The target is a DUF4279 domain-containing protein from Pseudomonadota, or possibly one domain of it. The site is a surface of beta strands bordered by loops, with hydrophobic and charged side chains mixed together. The binder is a 113-residue nanobody.

Target sequence: MDYEKTVRYINTDLVLTAPVDLTSLAEVISPESESPDTATITRLHVGYIDGIGYQATFEAFDQYGNFKTPEESINCLLNCIEQLPVALQSLWRACSKKTLDIGYSSGVSPRYVINPISIHTLARMQSLGVDISITIYSMTE

Starting nanobody: DVQLQASGGGSVQAGGSLRLSCVASQNFFNTHAAGWYRQVPGSQRERVALILSSGTVYAGSVEGRFTISRDNAKNSIYLQMNNLKPEDSAVYYCRAYLGRSYWGQGTQVTVSS

This is the structural model for those sequences.
């Protein structure tokens, strides 16, 4: 089976951009002291990016890897954000861009992939000011 | 536009070793997270090893056997895989993050008993 030619969901990243440092927010979302085997959220980047500003990026996992659907990953990330301590909610609101970036591979089969995002989940995203972005990775050839 | 090219996969017997390489098309790995993931058909994509600003992270199933490294002069990351087991058989993908995620094309690793 040529897995490289498979249309499938890969992962979802939560990407935050802000004019202020996000380290204290990232430590609550994904503490550095937490074991990778027990953590459900990993920080991919926290810091300043020239041309963009301060950025923090996270992705969620279950014990088997990246979730099978975007809604599952989004729910895990949103559950964390909805439980932020009051002291950090101002940092969340200070983010100039908050995006859930949903990644897919392109390929030749299956002919389609359907991953619904329920109206309930969309309402949670609206309440938190979070956008969706979809990234489709092309095949070579 | 950043392109990642993974290579070094192949077939080996259990107990053997392989070294995966991932080369970026431009100076990319020196500032941000990078790593290796793997996937078998029907399963979720599993994180294998990441290089983060805070250090390296390994999946428990590979710790002690796999080593990720970075060579910024060559715009490359590597995965040294020792004492390979049949359950390590998968397509391996490199990933790099700079403002957004970039994924390489997979390279197949097959470990026979």

Every structure here, and every gain or loss in binding, is computed rather than measured. Each variant makes one swap in the template, meaning the best design so far. Numbering runs sequentially along each chain and follows no antibody scheme.

Ala33, in the nanobody's first binding loop (CDR1), rests against the target's Leu44. Is the Ala33 to Asn variant a stronger binder than the template? No, it is predicted to be far weaker. No reliable binding arrangement emerges, so there are no new contacts to explain the loss.

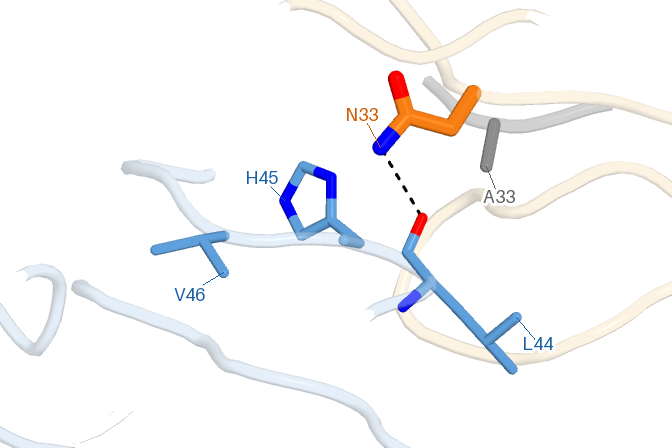
Ala33 to Asn beside target Leu44, His45 and Val46, with the old side chain gray, the new one orange and the target's residues blue. Here and below, any dashes link polar atoms that lie close in one sampled model; the description keeps to bonds found in a majority of the models.

In CDR2, Val57 lies against Pro36 in a target loop. Would the Val57 to Arg variant be preferred for engaging the target? Yes, it is predicted to bind better, and it becomes the template. Arginine keeps the proline contact and adds a hydrogen bond to the backbone of target Glu32. Its long reach and hydrogen-donating tip probably account for the gain, though several contacts shift elsewhere too.

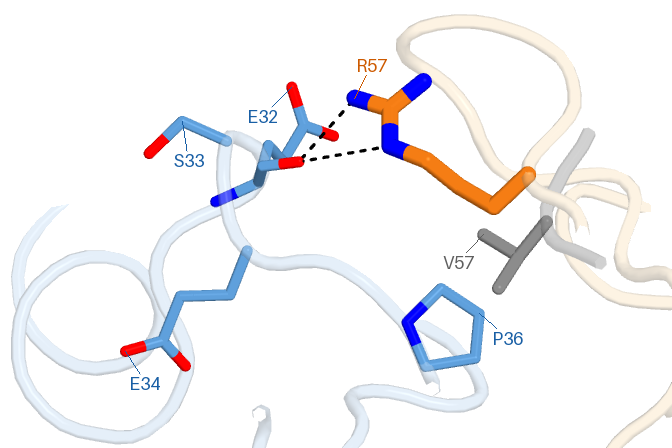
Val57 to Arg, with target Glu32 and Pro36.

Ser101, in CDR3, hydrogen-bonds through its backbone to target Tyr137. What is the net effect of changing Ser101 to Asp? A large predicted loss, with no convincing docked structure. Aspartate may be too big for this spot, and its negative charge may also be unwelcome near the target's Asp13.

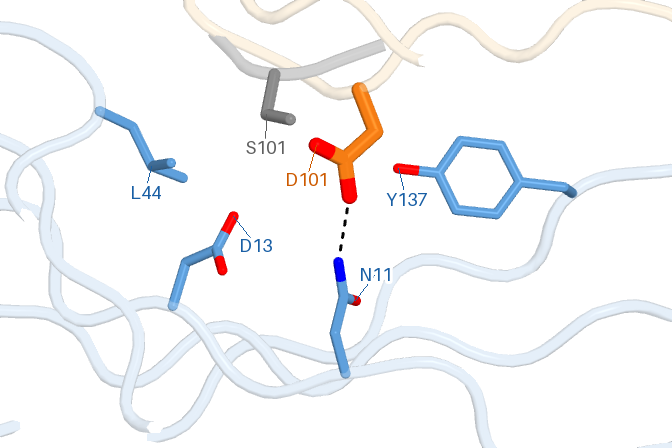
Ser101 to Asp, with target Asn11, Asp13 and Tyr137.

The nanobody's Tyr97 leans on target His45 and Thr57 and hydrogen-bonds to Gln55 and Thr57. Does Tyr97 to Trp make a stronger binder? No, it is computed to be about equivalent, and tyrosine stays. Tryptophan gives up those contacts and settles against target Leu44, where hydrophobic packing may offset the missing hydrogen bonds.

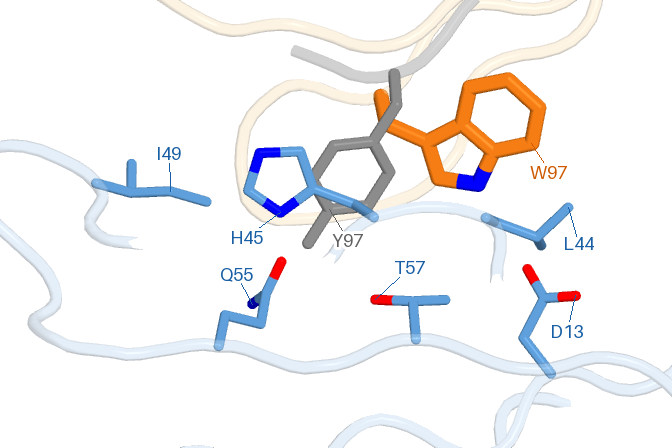
Tyr97 to Trp, with target Leu44, His45, Gln55 and Thr57.

Tyr97 to Asn replaces that same ring and its bonding hydroxyl with a short amide. Would this variant be preferred? No, the template is predicted to bind better. Asparagine touches target Leu44, His45 and Thr57 but makes neither of tyrosine's hydrogen bonds, and new bonds elsewhere don't make up the difference. Taken with tryptophan, this suggests that a large aromatic surface is useful here.

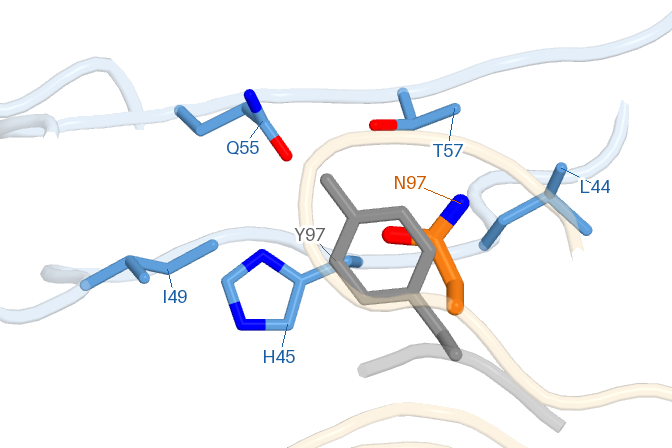
Tyr97 to Asn, with target Leu44, His45, Gln55 and Thr57.

Back in CDR1, His32 only grazes target His45. What does His32 to Asn do to binding overall? It brings a predicted loss. Asparagine grazes the same residue, while the nanobody's Gln39 loses a hydrogen bond to target Tyr3 and a few other contacts appear. These scattered changes offer no clear explanation.

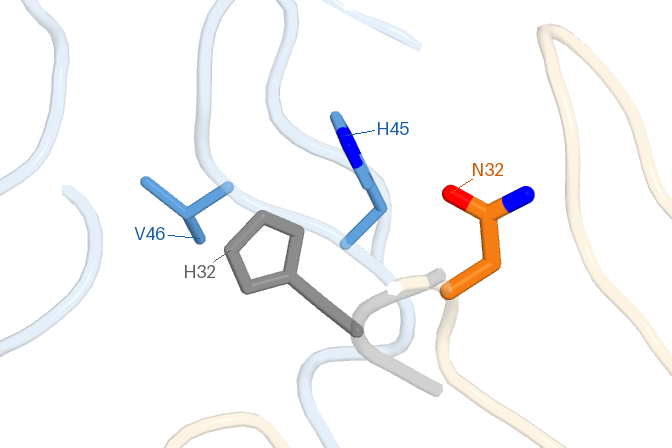
His32 to Asn, with target His45 and Val46.

Tyr102, in CDR3, makes only glancing contact with target Tyr137. Is the Tyr102 to Ser variant a stronger binder? No, it is modelled as far weaker, and it finds no dependable position on the target. So slight a contact hardly explains this; perhaps the ring supports the shape of the nanobody's own loop.

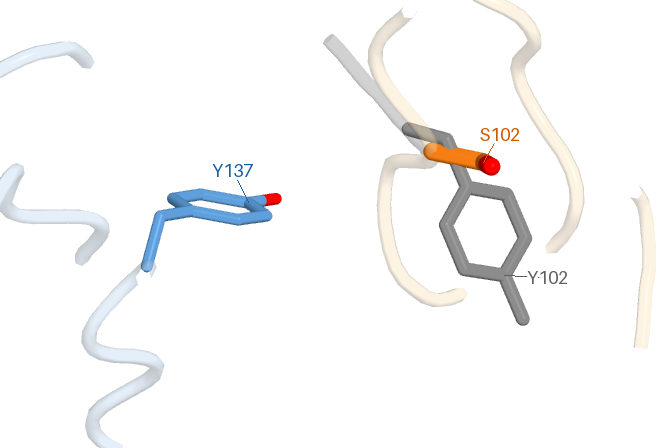
Tyr102 to Ser, with target Tyr137.

Leu52, in CDR2, just brushes target Arg43. Would Leu52 to Arg be the better choice for engaging the target? No, neither design is predicted to bind better, so leucine stays. The arginine forms a salt bridge with target Glu32 and a hydrogen bond to the backbone of Arg43. It also sits near Arg43's positive charge, which may cancel the benefit.

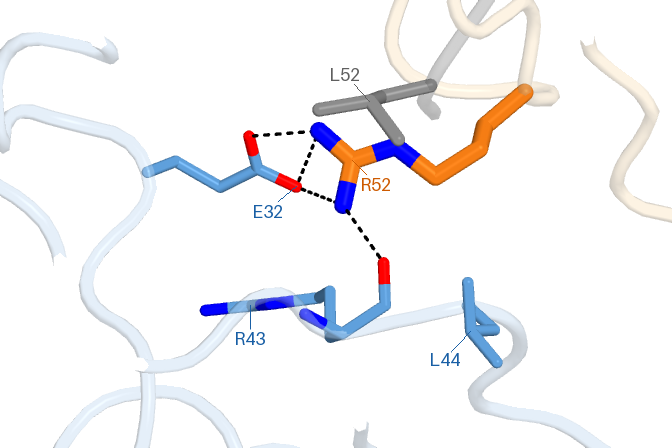
Leu52 to Arg, with target Glu32, Arg43 and Leu44.

The template's Arg57 holds the backbone of target Glu32 and lies against Pro36. What is the net effect of Arg57 to Trp? A loss in predicted binding. Tryptophan keeps the proline contact but drops the hydrogen bond, and the nanobody's Arg47 and Gly60 lose bonds to target Ala39 and Asp37, respectively. Bulk alone seems a poor way to hold this loop.

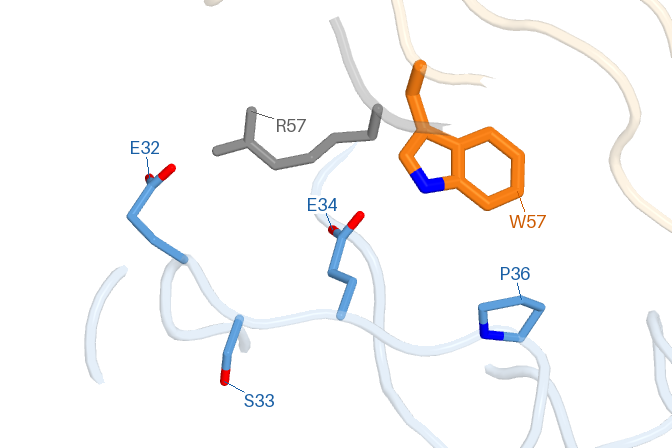
Arg57 to Trp, with target Glu32 and Pro36.

Arg95, in CDR3, forms salt bridges with target Asp13 and Glu59 and touches Leu44. Does Arg95 to Ser strengthen binding? No, the prediction is far weaker, with no trustworthy model of the complex. Serine has neither the charge nor the length to join the two acids, which is the likely cause.

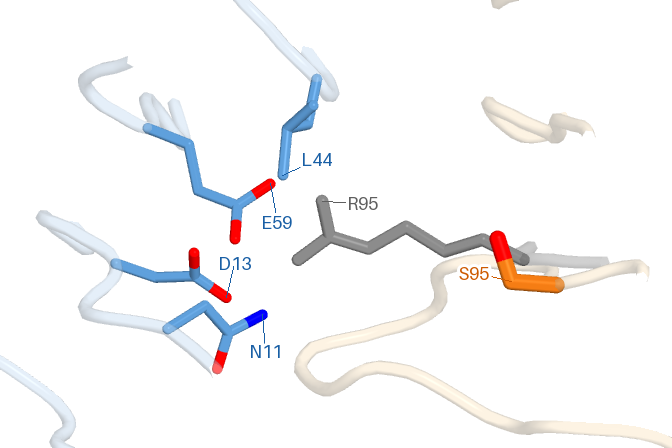
Arg95 to Ser, with target Asp13, Leu44 and Glu59.

Ser101 to Ile puts a branched hydrocarbon on the nanobody residue whose backbone bonds to target Tyr137. Would this variant be preferred? No, the template is expected to bind far better. The variant cannot be placed with any certainty, plausibly because isoleucine crowds a polar spot near target Asn11 and Asp13.

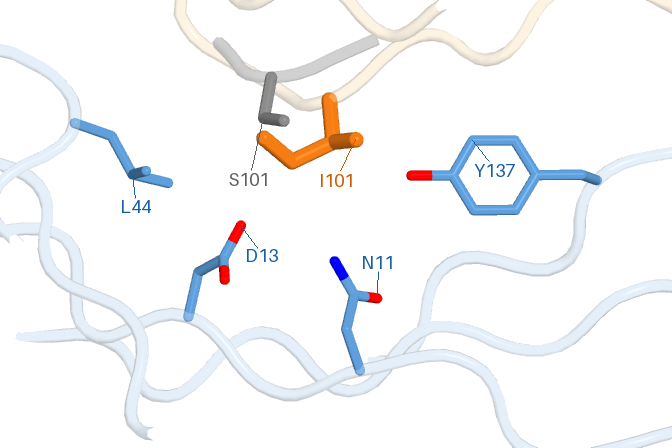
Ser101 to Ile, with target Asn11, Asp13 and Tyr137.

Ser101 to Tyr, at that same contact with target Tyr137, keeps a hydroxyl but mounts it on a large ring. Where does that leave binding? At a large computed loss, without a credible bound structure. A hydroxyl apparently isn't enough when the side chain carrying it needs so much room.

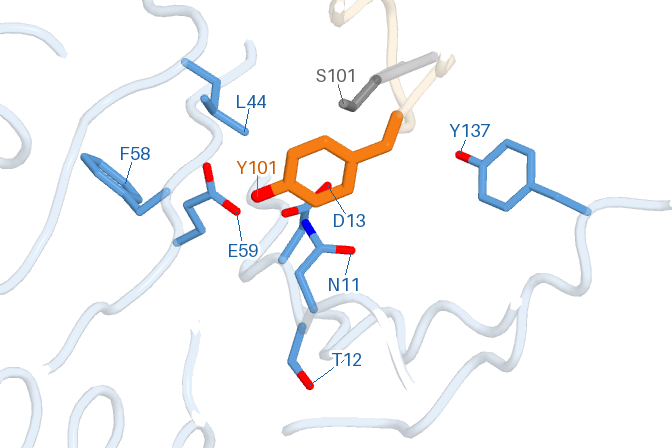
Ser101 to Tyr laid onto the template's pose, with target Asn11, Asp13, Glu59 and Tyr137.

Arg95 to Asn offers a neutral amide in place of the nanobody's salt bridges to target Asp13 and Glu59. Is this a stronger binder? No, it is predicted to be far weaker, and no well-defined complex results. Like serine, asparagine is polar but short and uncharged, which suggests that these acids need a positive partner that can reach them.

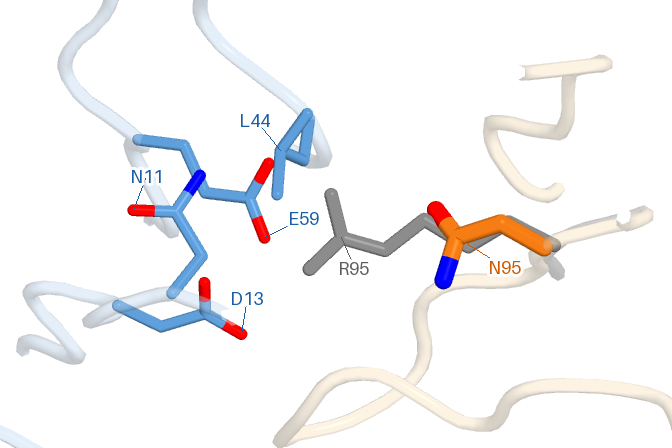
Arg95 to Asn, with target Asp13, Leu44 and Glu59.

Ser101 to Asn modestly enlarges the nanobody residue bonded to target Tyr137, without adding charge. Would it be favored over the template? No, the template binds better in the prediction. The backbone bond disappears, and asparagine only skims the target's Asn11, Asp13, Asp101 and Tyr137. The loss is milder than with aspartate, consistent with size costing something and negative charge costing more.

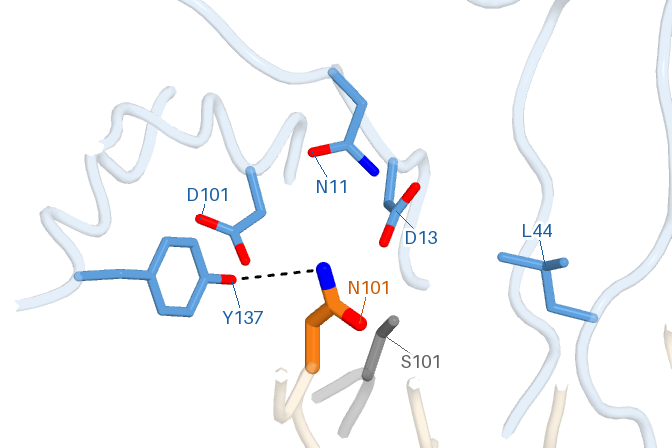
Ser101 to Asn, with target Asn11, Asp13, Asp101 and Tyr137.

Tyr102 to Val trades the nanobody ring that brushes target Tyr137 for a compact hydrophobic group. What is the net effect? A large loss in modelled binding. Valine still brushes Tyr137, but contacts vanish elsewhere, including the one between the nanobody's Arg95 and target Leu44. As with serine, an indirect effect on loop shape is plausible.

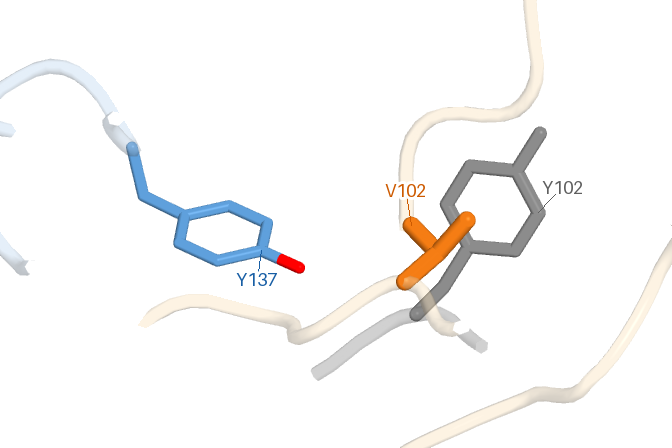
Tyr102 to Val, with target Tyr137.

Arg57 to Tyr puts a hydroxyl-bearing ring where the nanobody meets target Pro36 and the Glu32 backbone. Is this variant stronger? No, it is computed to be weaker. Tyrosine touches the proline but misses the backbone bond. Valine, tryptophan and tyrosine all share that pattern, pointing to the bond as arginine's likely advantage.

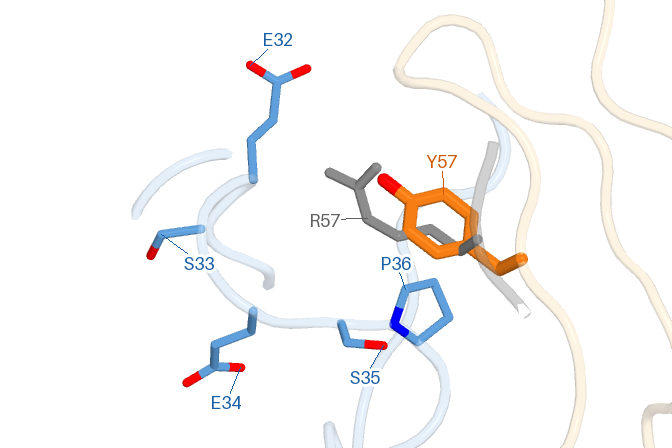
Arg57 to Tyr, with target Glu32, Ser35 and Pro36.

Ala33 still rests on target Leu44, now in a template carrying Arg57. Would Ala33 to Asn be preferred in this setting? Yes, it is predicted to bind better, and it becomes the template. Asparagine keeps the Leu44 contact. Elsewhere, the nanobody's Leu52 and Tyr97 gain packing against target Glu32 and Gln55, and its Trp103 backbone bonds to target Tyr137.

This same swap was strongly disfavored alongside Val57. Arg57 may steady the complex enough for asparagine to help, although the contacts at position 33 don't explain the reversal.

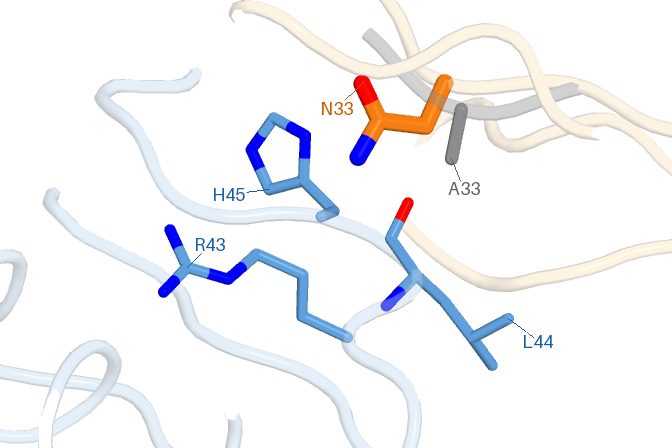
Ala33 to Asn, with target Arg43, Leu44 and His45.

With Asn33 next door, the nanobody's His32 now sits against target His45. What is the net effect of His32 to Asn here? A predicted loss again. Asparagine makes no lasting target contact, and the nanobody also loses Leu52's contact with target Glu32, Tyr97's with Ile49 and Trp103's backbone bond to Tyr137. The histidine ring may help seat the surrounding loops.

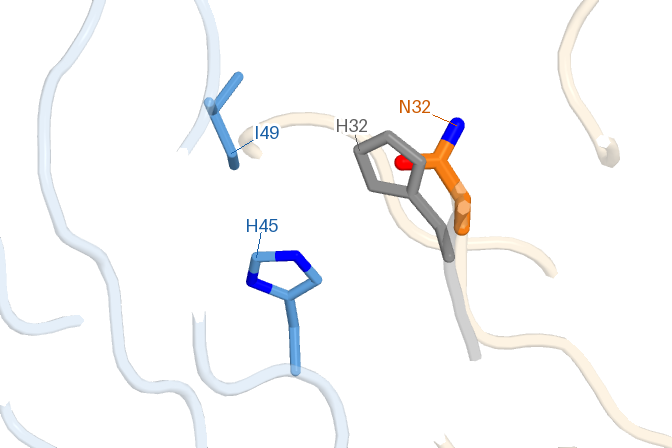
His32 to Asn, with target His45 and Ile49.

The best design overall carries two swaps, Val57 to Arg and Ala33 to Asn. It is predicted to bind far better than the starting nanobody, and its interface is modelled with confidence.

Final nanobody: DVQLQASGGGSVQAGGSLRLSCVASQNFFNTHNAGWYRQVPGSQRERVALILSSGTRYAGSVEGRFTISRDNAKNSIYLQMNNLKPEDSAVYYCRAYLGRSYWGQGTQVTVSS

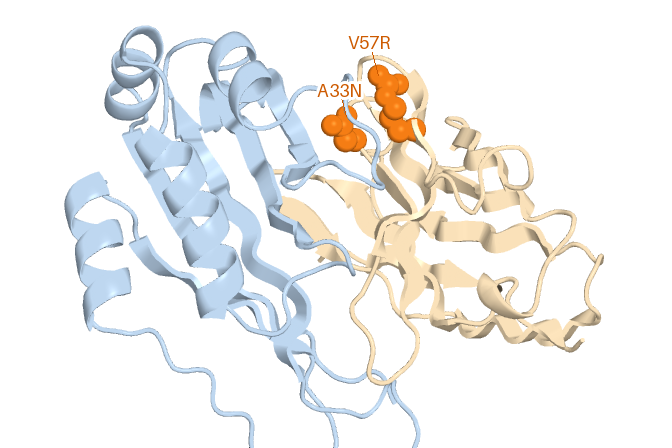
The whole final complex, with the target pale blue, the nanobody pale orange and the changed side chains, Asn33 and Arg57, as orange spheres.

So what does this target want? In CDR3, the predictions favor a long, positive arginine at 95 to pair with target Asp13 and Glu59, a large aromatic at 97, a small serine at 101 and tyrosine at 102. In the other loops, they favor arginine at 57 to reach the target's Glu32 backbone, histidine at 32, and asparagine at 33 provided Arg57 is present. The nanobody's framework also supplies much of the modelled interface, notably through Tyr37, Gln44, Arg47, Tyr93 and Trp103, though no swap tests these.

The predictions argue against shortening and neutralizing the nanobody's Arg95, enlarging Ser101 or replacing Arg57 with an aromatic. They show no benefit from a salt bridge at 52 that brings like charges together. They also discourage removing the rings at 32 and 102, however little those seem to touch the target.